# Side-chain changes in a minibinder against a bacterial sugar phosphate isomerase/epimerase

The binder covers a surface of a bacterial sugar phosphate isomerase/epimerase that is formed mostly by loops, where acidic and basic side chains lie among polar and nonpolar ones. All structures and binding effects described here are predicted by computation, and none is measured in a laboratory.

Target sequence: MRSRRMKIGAITNHISEDLEYGLKVLRELNLPYAEFCGAWNLSAGCHDEVQTEEIVRLVKASGCPVSAVSPRSFYMLPVLTTDVADAEYQQDLAAFRKSIALAKRLGTRLVRAMPFQRPPVIFGAHGAERFLANQNRAWPSLLRLYEEPLRIAEENDIVIAVETGFDTMLSSCSLAARMVEEMGSKHLRIMLDTGNNLYSTETPYPEAYEKIRDYLVHIQLKDARVDVKNGTVEFCALGEGDLAEYLVPLADALRADNFDGVVSLENVYRPVGDTLEESFRRSVGRFIEVFGSAPESTGHKETRKSVATSE

Starting binder, a helical design of 70 residues: GIILTDEQKEFYLKQVQKITKRQFPKHAERLEKIMKKAVKKNDADRIFKLLRMVSSGKFGVKEIFAKFEG

This is the structural model for those sequences.
């Protein structure tokens, strides 16, 4: 192969909870990479041994390489009130451990973990003071709660791909970069969820991307319209929302930087009357147009064609 | 915990109905029943947990039922 193509894929259970069928659709659409977030209405890390053997069999039979195993560990756990001894923390940690075992069998070193639920917004006379106090307590708690997952990842030669999220402790790429730098381990890196940039004070490109590009190992793409006045988010098909103007510049930057991770299509937009697959397919055309094309990836190396383009 | 007004309760019931019809059409009625029960009990934590789980795209419906129905 003479040209470097961007690695693209999708979250399989955002196509279908029938794993075999979802993998078949990936192959049909030339989206080769599978991101495994779950199957059969269970999240990654929540399957029994019989189900786990079937996951491995189906993925291997499909020929789809796996970009990440992506459990939802710690997503629902409040950063200020969670203790490592809590049953819910231990349940999420167990799902994380099972996801590591699955990742090894599926041939990926990337396992997602979530950066906990950020403190809620509190209205009233003490809102601002409570917000500031919560920030000072929340960040040390995040780092403390991540010590055990990181130790487990280091012992197993796994990289935690921590996902940015507007409702999490990593609600901006500045915060995600800060966490990676303060934890100081090559086993903690960033999974960028582009929908979260739409809420932050950082543009998705160049501001957000430039803050995390050295730590970026995986991308989940989704689009939305953010209504700041009413405090709401309406998900939409890729390219139809606030991310639309940033897709091409982001893709160009990823190509210029020779990004070696996977860009994974995430489908959370579900118009009434659509099946899961129908709603997923609404984004595929724009996704492949921007991220799947070789012509825009001829890159910064003016002579790359002479080296890479033998037919 | 947070005490919700009648207007907030109505708002969250409408949001769950909208989201579950889109995300979990085959299970929407069952999920809406769970939310109605939480609203009647004024259980804000349970209301927000359900809303977050159905809207996030990170949970299978079996996990949601296990969390809220035992």
């Amino acid at each position: 192969m003479r040209s470097r193509r961007m690695k693209i894929g999708a979250i399989t259970n955002h196509i279908s909870e029938d794993l075999e069928y979802g993998l078949k659709v990936l192959r049909e659409l030339n989206l080769p990479y599978a991101e495994f977030c779950g199957a059969w209405n269970l999240s990654a890390g929540c399957h029994d041994e019989v189900q786990t053997e079937e996951i491995v069999r189906l993925v291997k039979a499909s020929g789809c390489p796996v970009s990440a195993v992506s459990p939802r560990s710690f997503y629902m756990l409040p950063v200020l009130t969670t203790d490592v001894a809590d049953a819910e923390y231990q349940q999420d940690l167990a799902a994380f451990r099972k996801s590591i075992a699955l990742a090894k069998r599926l041939g990926t070193r990337l396992v997602r973990a979530m950066p906990f639920q950020r403190p809620p917004v509190i209205f009233g006379a003490h809102g601002a003071e409570r917000f500031l106090a919560n920030q000072n307590r929340a960040w040390p708690s995040l780092l403390r709660l991540y010590e055990e997952p990181l130790r487990i990842a280091e012992e197993n030669d796994i990289v935690i791909a921590v996902e940015t999220g507007f409702d999490t402790m990593l609600s901006s790429c500045s915060l995600a970069a800060r966490m990676v730098e303060e934890m100081g381990s090559k086993h903690l890196r960033i999974m960028l969820d582009t929908g979260n940039n739409l809420y932050s004070t950082e543009t998705p490109y160049p501001e957000a991307y430039e803050k995390i590009r050295d730590y970026l190992v995986h991308i989940q793409l989704k689009d939305a319209r953010v209504d700041v006045k009413n405090g709401t988010v309406e998900f939409c098909a890729l390219g139809e929302g606030d991310l639309a103007e940033y897709l091409v510049p982001l893709a160009d930057a990823l190509r210029a930087d020779n990004f070696d991770g996977v860009v994974s299509l995430e489908n959370v937009y579900r118009p009434v009357g659509d099946t899961l697959e129908e709603s997923f397919r609404r984004s595929v055309g724009r996704f492949i147009e921007v991220f799947g094309s070789a012509p825009e990836s001829t890159g910064h190396k003016e002579t790359r064609k002479s080296v890479a383009t033998s037919e | 915990g947070i005490i919700l007004t009648d207007e907030q309760k109505e708002f969250y019931l409408k949001q769950v109905q909208k989201i579950t019809k889109r995300q979990f059409p085959k299970h929407a009625e069952r999920l809406e029943k769970i939310m109605k029960k939480a609203v009647k009990k004024n259980d804000a934590d349970r209301i927000f947990k359900l809303l977050r789980m159905v809207s996030s795209g990170k949970f299978g419906v079996k996990e949601i039922f296990a969390k809220f129905e035992g």

Each step changes the binder and is compared with the baseline, the best design up to that point.

## 1. Positions 49, 52 and 59

With arginine in place of Lys49, glutamine in place of Arg52 and tyrosine in place of Phe59, the design ranks far lower. In the baseline's third helix, Lys49 rests on target Met76, while Arg52 forms a salt bridge with target Asp167 and hydrogen bonds to the backbone of target Tyr75 and Asp167. Phe59, in the following loop, lies against target Arg72, Tyr75 and Met76. The variant has no reliable placement, and the three effects cannot be separated.

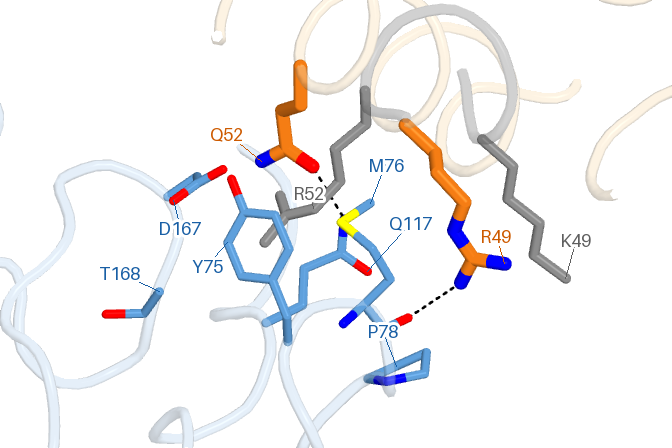
Glutamine in place of Arg52 and arginine in place of Lys49 near target Tyr75, Met76 and Asp167, with old side chains gray, new ones orange and target residues blue. Each close-up shows one of several predicted models, with close polar atoms joined by dashes; only those that persist from model to model count as bonds in the text.

## 2. Position 26

Glutamate in place of Lys26 sends computed binding sharply up and enters the baseline. Neither side chain at this loop position holds a lasting target contact, and binder Lys58 loses its backbone hydrogen bond to target Ser43. These contacts do not explain the gain.

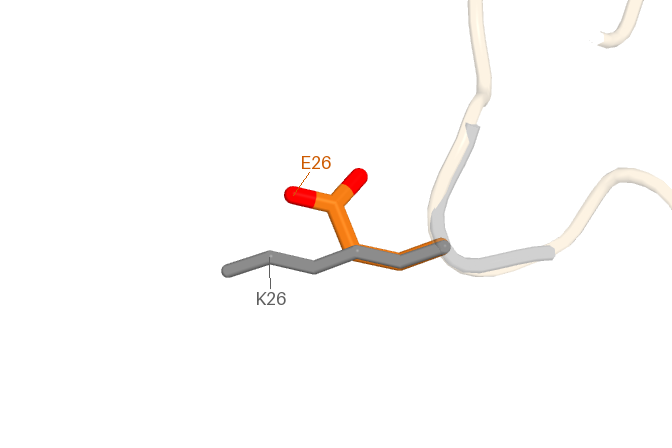
Glutamate in place of Lys26, with no target residue near enough to draw.

## 3. Position 22

Glutamine in place of Arg22, in the first helix, ranks lower and is dropped. The arginine forms a salt bridge with target Glu234, makes a backbone hydrogen bond to target Arg270 and leans on target Val272. Glutamine only grazes the last two, and binder Gln23 loses its backbone hydrogen bond to Arg270. Losing these polar links probably accounts for the decline.

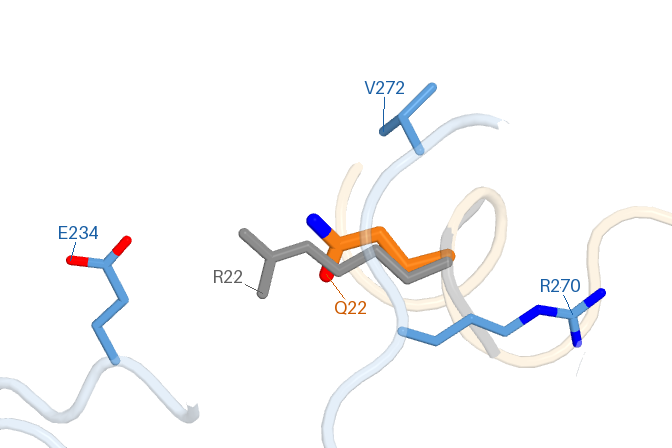
Glutamine in place of Arg22 beside target Glu234, Arg270 and Val272.

## 4. Positions 2, 58 and 59

With valine in place of Ile2, arginine in place of Lys58 and leucine in place of Phe59, all in loops, computed binding goes down steeply. Ile2 has no lasting contact, but Lys58 pairs with target Glu163 and, like Phe59, lies against target Arg72 and Tyr75. The variant's pose is uncertain, so positions 58 and 59 are only the likelier causes. The baseline stands.

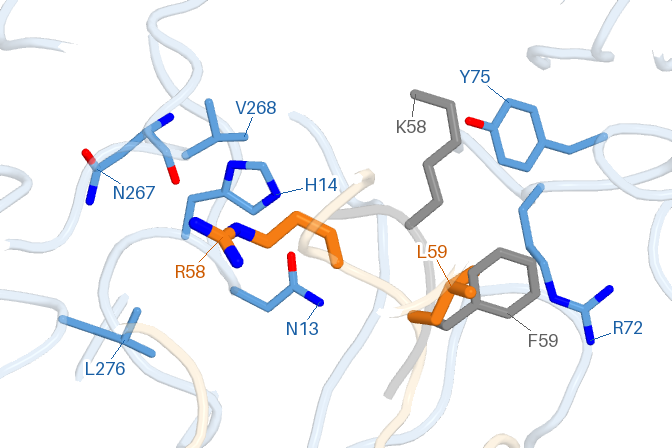
Arginine in place of Lys58 and leucine in place of Phe59, overlaid on the earlier pose near target His14, Arg72 and Tyr75.

## 5. Positions 16, 35 and 62

Phenylalanine in place of Val16, isoleucine in place of Met35 and leucine in place of Lys62 together rank higher, and all are kept. Positions 16 and 35, in the first and second helices, have no persistent target contact before or after. In the fourth helix, Lys62 touches target Asn41 and Leu42, whereas the leucine rests on Asn41 and shares a backbone-to-backbone hydrogen bond with it. Binder Arg22 loses its backbone bond to target Arg270. The new bond or better internal packing may help, but no change is isolated.

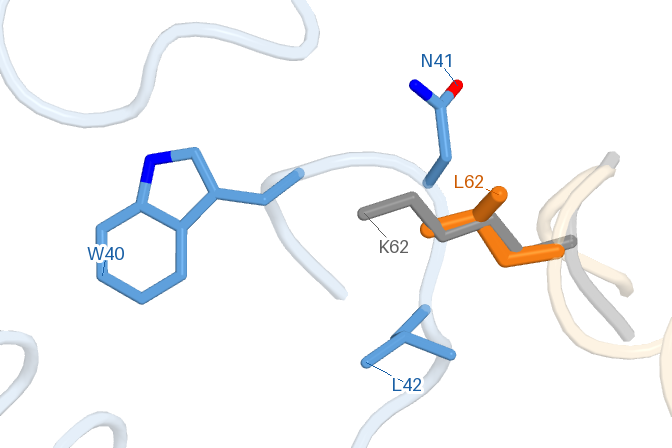
Leucine in place of Lys62 beside target Trp40, Asn41 and Leu42.

## 6. Positions 56, 59 and 61

This step puts tryptophan in place of Ser56, isoleucine in place of Phe59 and serine in place of Val61, and it ranks far below the baseline. On either side of the Phe59 loop, Ser56 sits against target Tyr75 and Val61 against target Asn41. No dependable pose emerges, though crowding by tryptophan and lost packing at 59 or 61 are plausible causes.

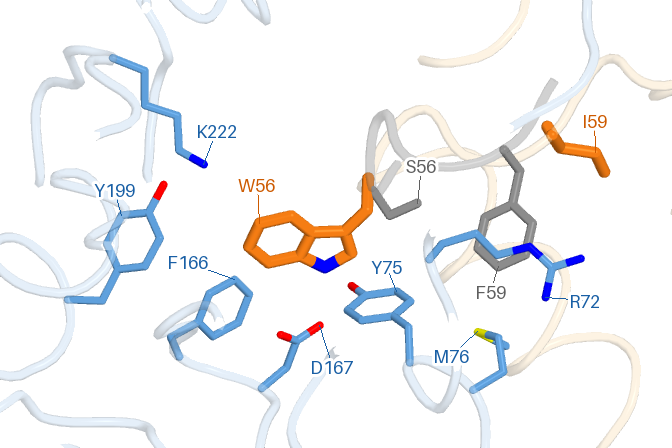
Tryptophan in place of Ser56 and isoleucine in place of Phe59, overlaid on the earlier pose near target Arg72, Tyr75 and Met76.

## 7. Position 60

With asparagine in place of Gly60, computed binding goes far down, so glycine stays. This loop residue only brushes target Asn41, Leu42 and Ser43, and the variant cannot be placed reliably. The contacts offer little explanation, but the loop may need glycine's small size or backbone freedom.

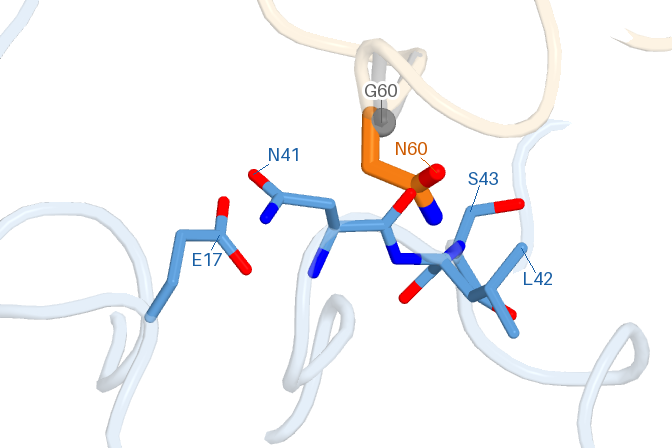
Asparagine in place of Gly60, overlaid on the earlier pose near target Asn41, Leu42 and Ser43.

## 8. Position 2

Serine in place of Ile2 leaves the ranking essentially unchanged and is not adopted. Near the binder's N-terminus, isoleucine skims target Ile122 and serine skims target Ala125, suggesting that neither contributes much.

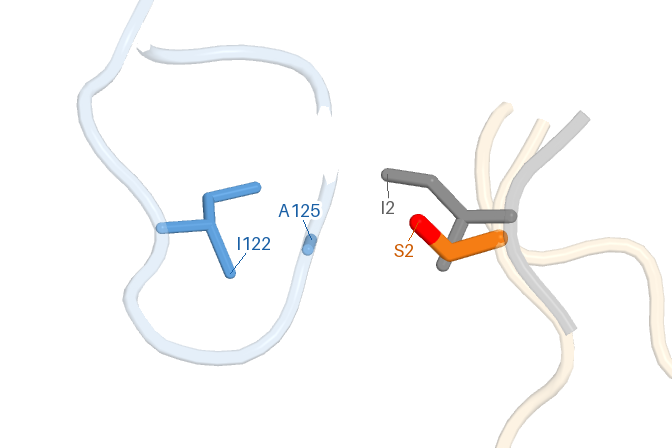
Serine in place of Ile2 near target Ile122 and Ala125.

## 9. Position 59

Serine in place of Phe59 ranks much lower and is discarded. The variant lacks a trustworthy pose, but a small polar side chain is unlikely to replace the ring's packing against target Arg72, Tyr75 and Met76. This single change shows that Phe59 matters to the prediction. Tyrosine, leucine and isoleucine here also accompany large losses, though always alongside other changes.

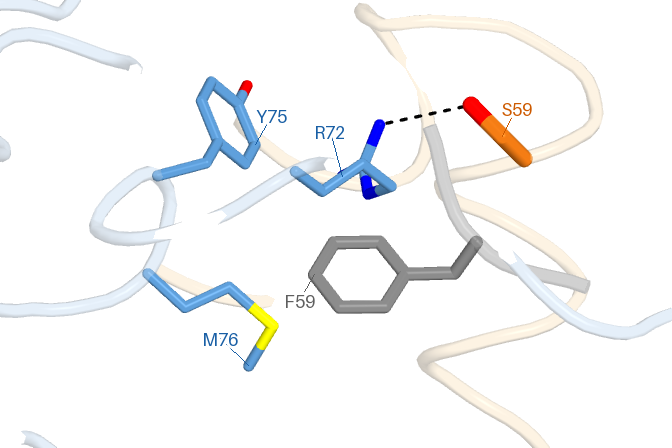
Serine in place of Phe59 beside target Arg72, Tyr75 and Met76.

## 10. Positions 25, 48 and 52

Aspartate in place of Pro25, valine in place of Phe48 and leucine in place of Arg52 bring computed binding down, and none is kept. Loop position 25 loses its packing against target Arg270, and position 48, in the third helix, its faint contact with target Ile122. Leucine still meets target Met76 but gives up arginine's other contacts, including the salt bridge to target Asp167. Binder Gln23 also loses its backbone bond to Arg270. Any of these losses may contribute.

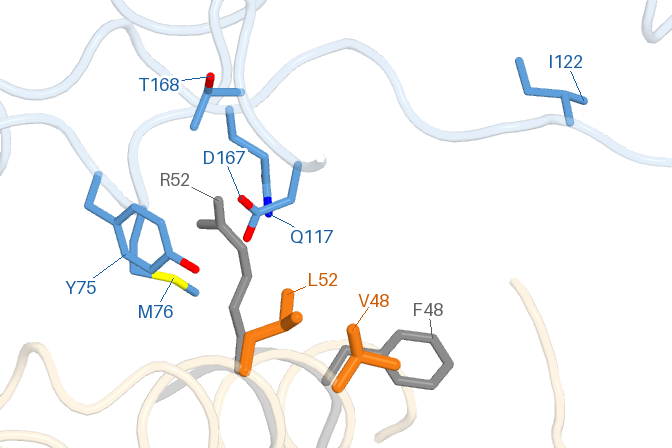
Leucine in place of Arg52 and valine in place of Phe48 near target Met76, Ile122 and Asp167.

## 11. Positions 14, 58 and 63

A variant with glutamate in place of Lys14, leucine in place of Lys58 and aspartate in place of Glu63 ranks far lower, leaving the baseline intact. Position 14, in the first helix, has no stable target contact either way. Leucine gains a backbone hydrogen bond to target Ser43 but cannot pair with target Glu163. Aspartate, in the fourth helix, lacks glutamate's salt bridge to target Arg72. The missing charge pairs are the likeliest explanation.

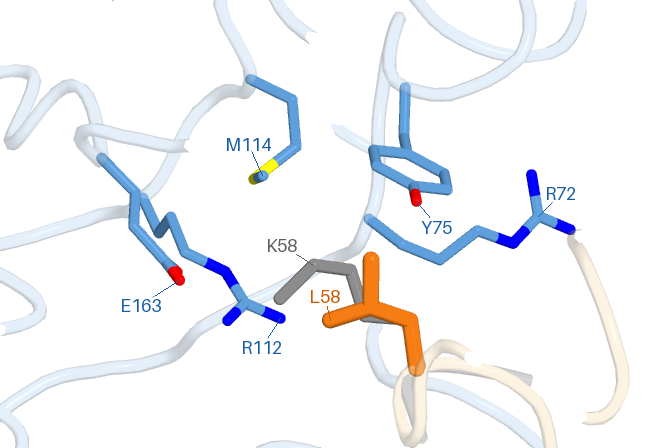
Leucine in place of Lys58 among target Arg72, Tyr75, Arg112 and Glu163.

## 12. Position 57

With methionine in place of Gly57, computed binding goes up, and the change joins the baseline. The loop glycine makes only marginal contact with target His14, whereas methionine settles against target Val268. Its flexible, nonpolar side chain probably adds hydrophobic packing that glycine cannot supply.

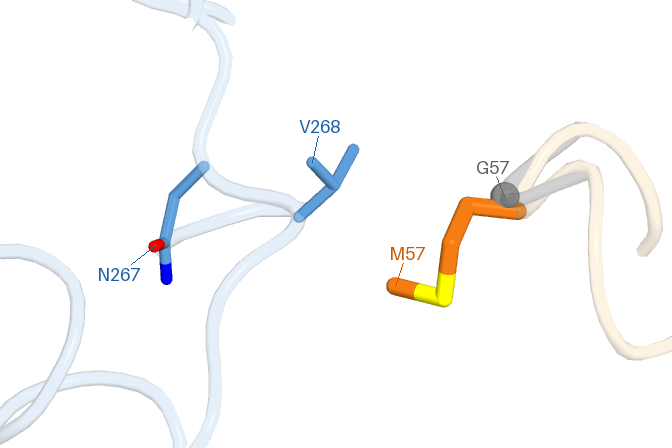
Methionine in place of Gly57 beside target Asn267 and Val268.

## 13. Position 63

Threonine in place of Glu63 ranks far lower and is set aside. Glutamate fits against target Leu42, Ser43 and Cys46, hydrogen bonds to the backbone and side chain of Ser43, and pairs with target Arg72. Threonine makes only glancing contact with target Asn41, Leu42 and Ser43, presumably because it lacks both reach and charge.

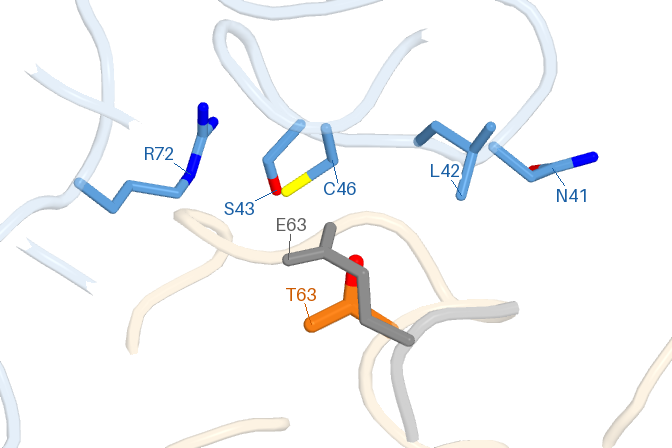
Threonine in place of Glu63 near target Leu42, Ser43, Cys46 and Arg72.

## 14. Positions 52, 58 and 63

Combining phenylalanine in place of Arg52, glutamate in place of Lys58 and glutamine in place of Glu63 drives computed binding far down, and the baseline holds. The original residues form salt bridges with target Asp167, Glu163 and Arg72, respectively. The variant's placement is unresolved, but no replacement has the matching charge, and glutamate at 58 may repel Glu163.

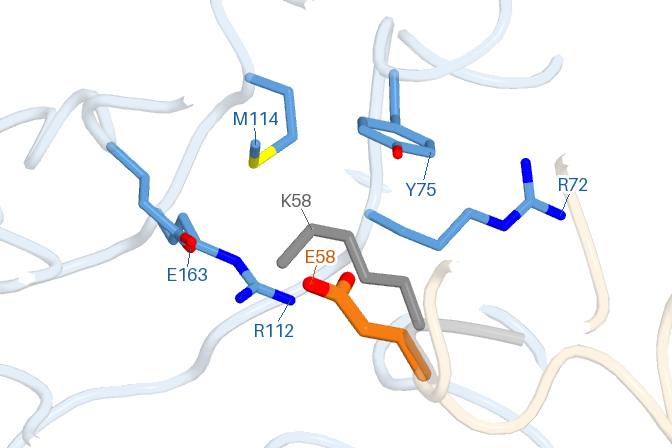
Glutamate in place of Lys58, overlaid on the earlier pose near target Arg72, Arg112 and Glu163.

## 15. Position 63

Aspartate in place of Glu63, now alone, ranks lower and is not retained. It keeps the hydrogen bonds to target Ser43, and binder Lys58 gains a backbone bond to that serine, but the contact with target Cys46 and the salt bridge to target Arg72 disappear. Being one carbon shorter apparently costs reach, while the surviving bonds may explain why the loss is milder than with threonine.

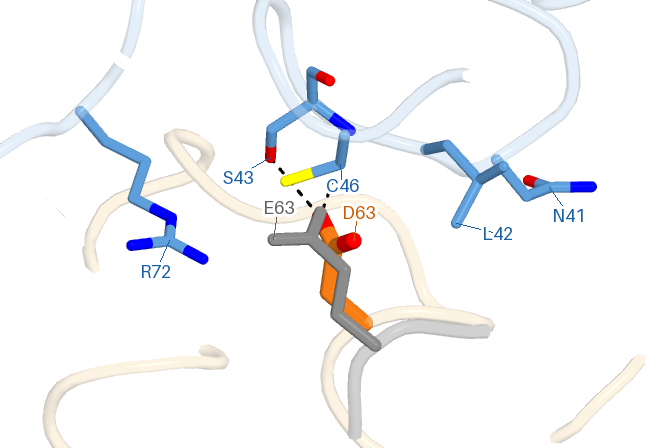
Aspartate in place of Glu63 near target Leu42, Ser43, Cys46 and Arg72.

## 16. Position 22

Glutamine in place of Arg22, repeated on the current baseline, ranks about level and is not adopted. Arginine now only grazes target Glu234 and Arg270, while glutamine rests on Arg270 and hydrogen bonds to its backbone. Unlike in step 3, there is no salt bridge to lose, which probably explains the different outcome.

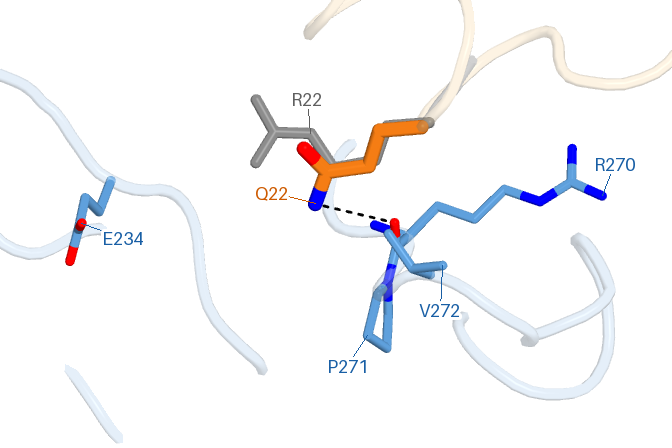
Glutamine in place of Arg22 beside target Glu234, Arg270 and Val272.

## The final design and what the predictions favor

The best design comes from step 12 and ranks far higher than the start. It carries Phe16, Glu26, Ile35, Met57 and Leu62, and its interface is predicted with confidence.

Final sequence: GIILTDEQKEFYLKQFQKITKRQFPEHAERLEKIIKKAVKKNDADRIFKLLRMVSSMKFGVLEIFAKFEG

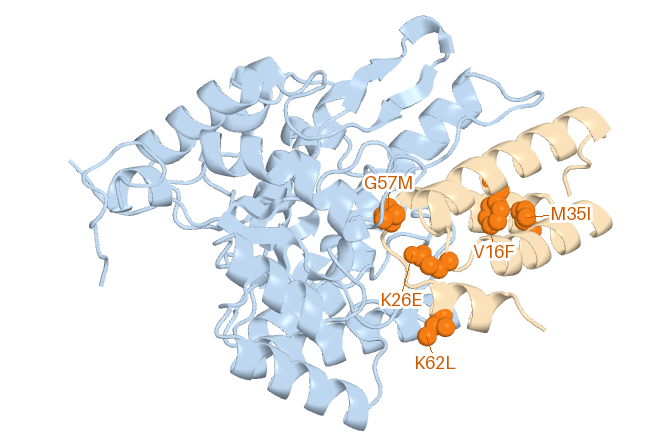
The final complex, with the target pale blue, the binder pale orange and side chains that differ from the start as orange spheres.

The predictions favor an interface carried by the binder's third and fourth helices and the loop between them. Single changes support phenylalanine at 59 against target Arg72, Tyr75 and Met76, glycine at 60, and methionine at 57 against target Val268. They also support glutamate at 63, long enough to engage both target Ser43 and Arg72. Contacts and combined changes point, less directly, to arginine at 52 for target Asp167 and lysine at 58 for target Glu163.

Elsewhere in the binder, glutamate is strongly favored at 26. It pairs with target Arg270 in the final model, although that contact is not evident when the change first appears. Phe16, Ile35 and Leu62 are supported only as a group, position 2 tolerates serine, and Arg22 seems to matter when it pairs with target Glu234.

The predictions argue against shortening Glu63, replacing the Phe59 ring, enlarging Gly60, and removing or reversing the charges that face target Asp167, Glu163 and Arg72.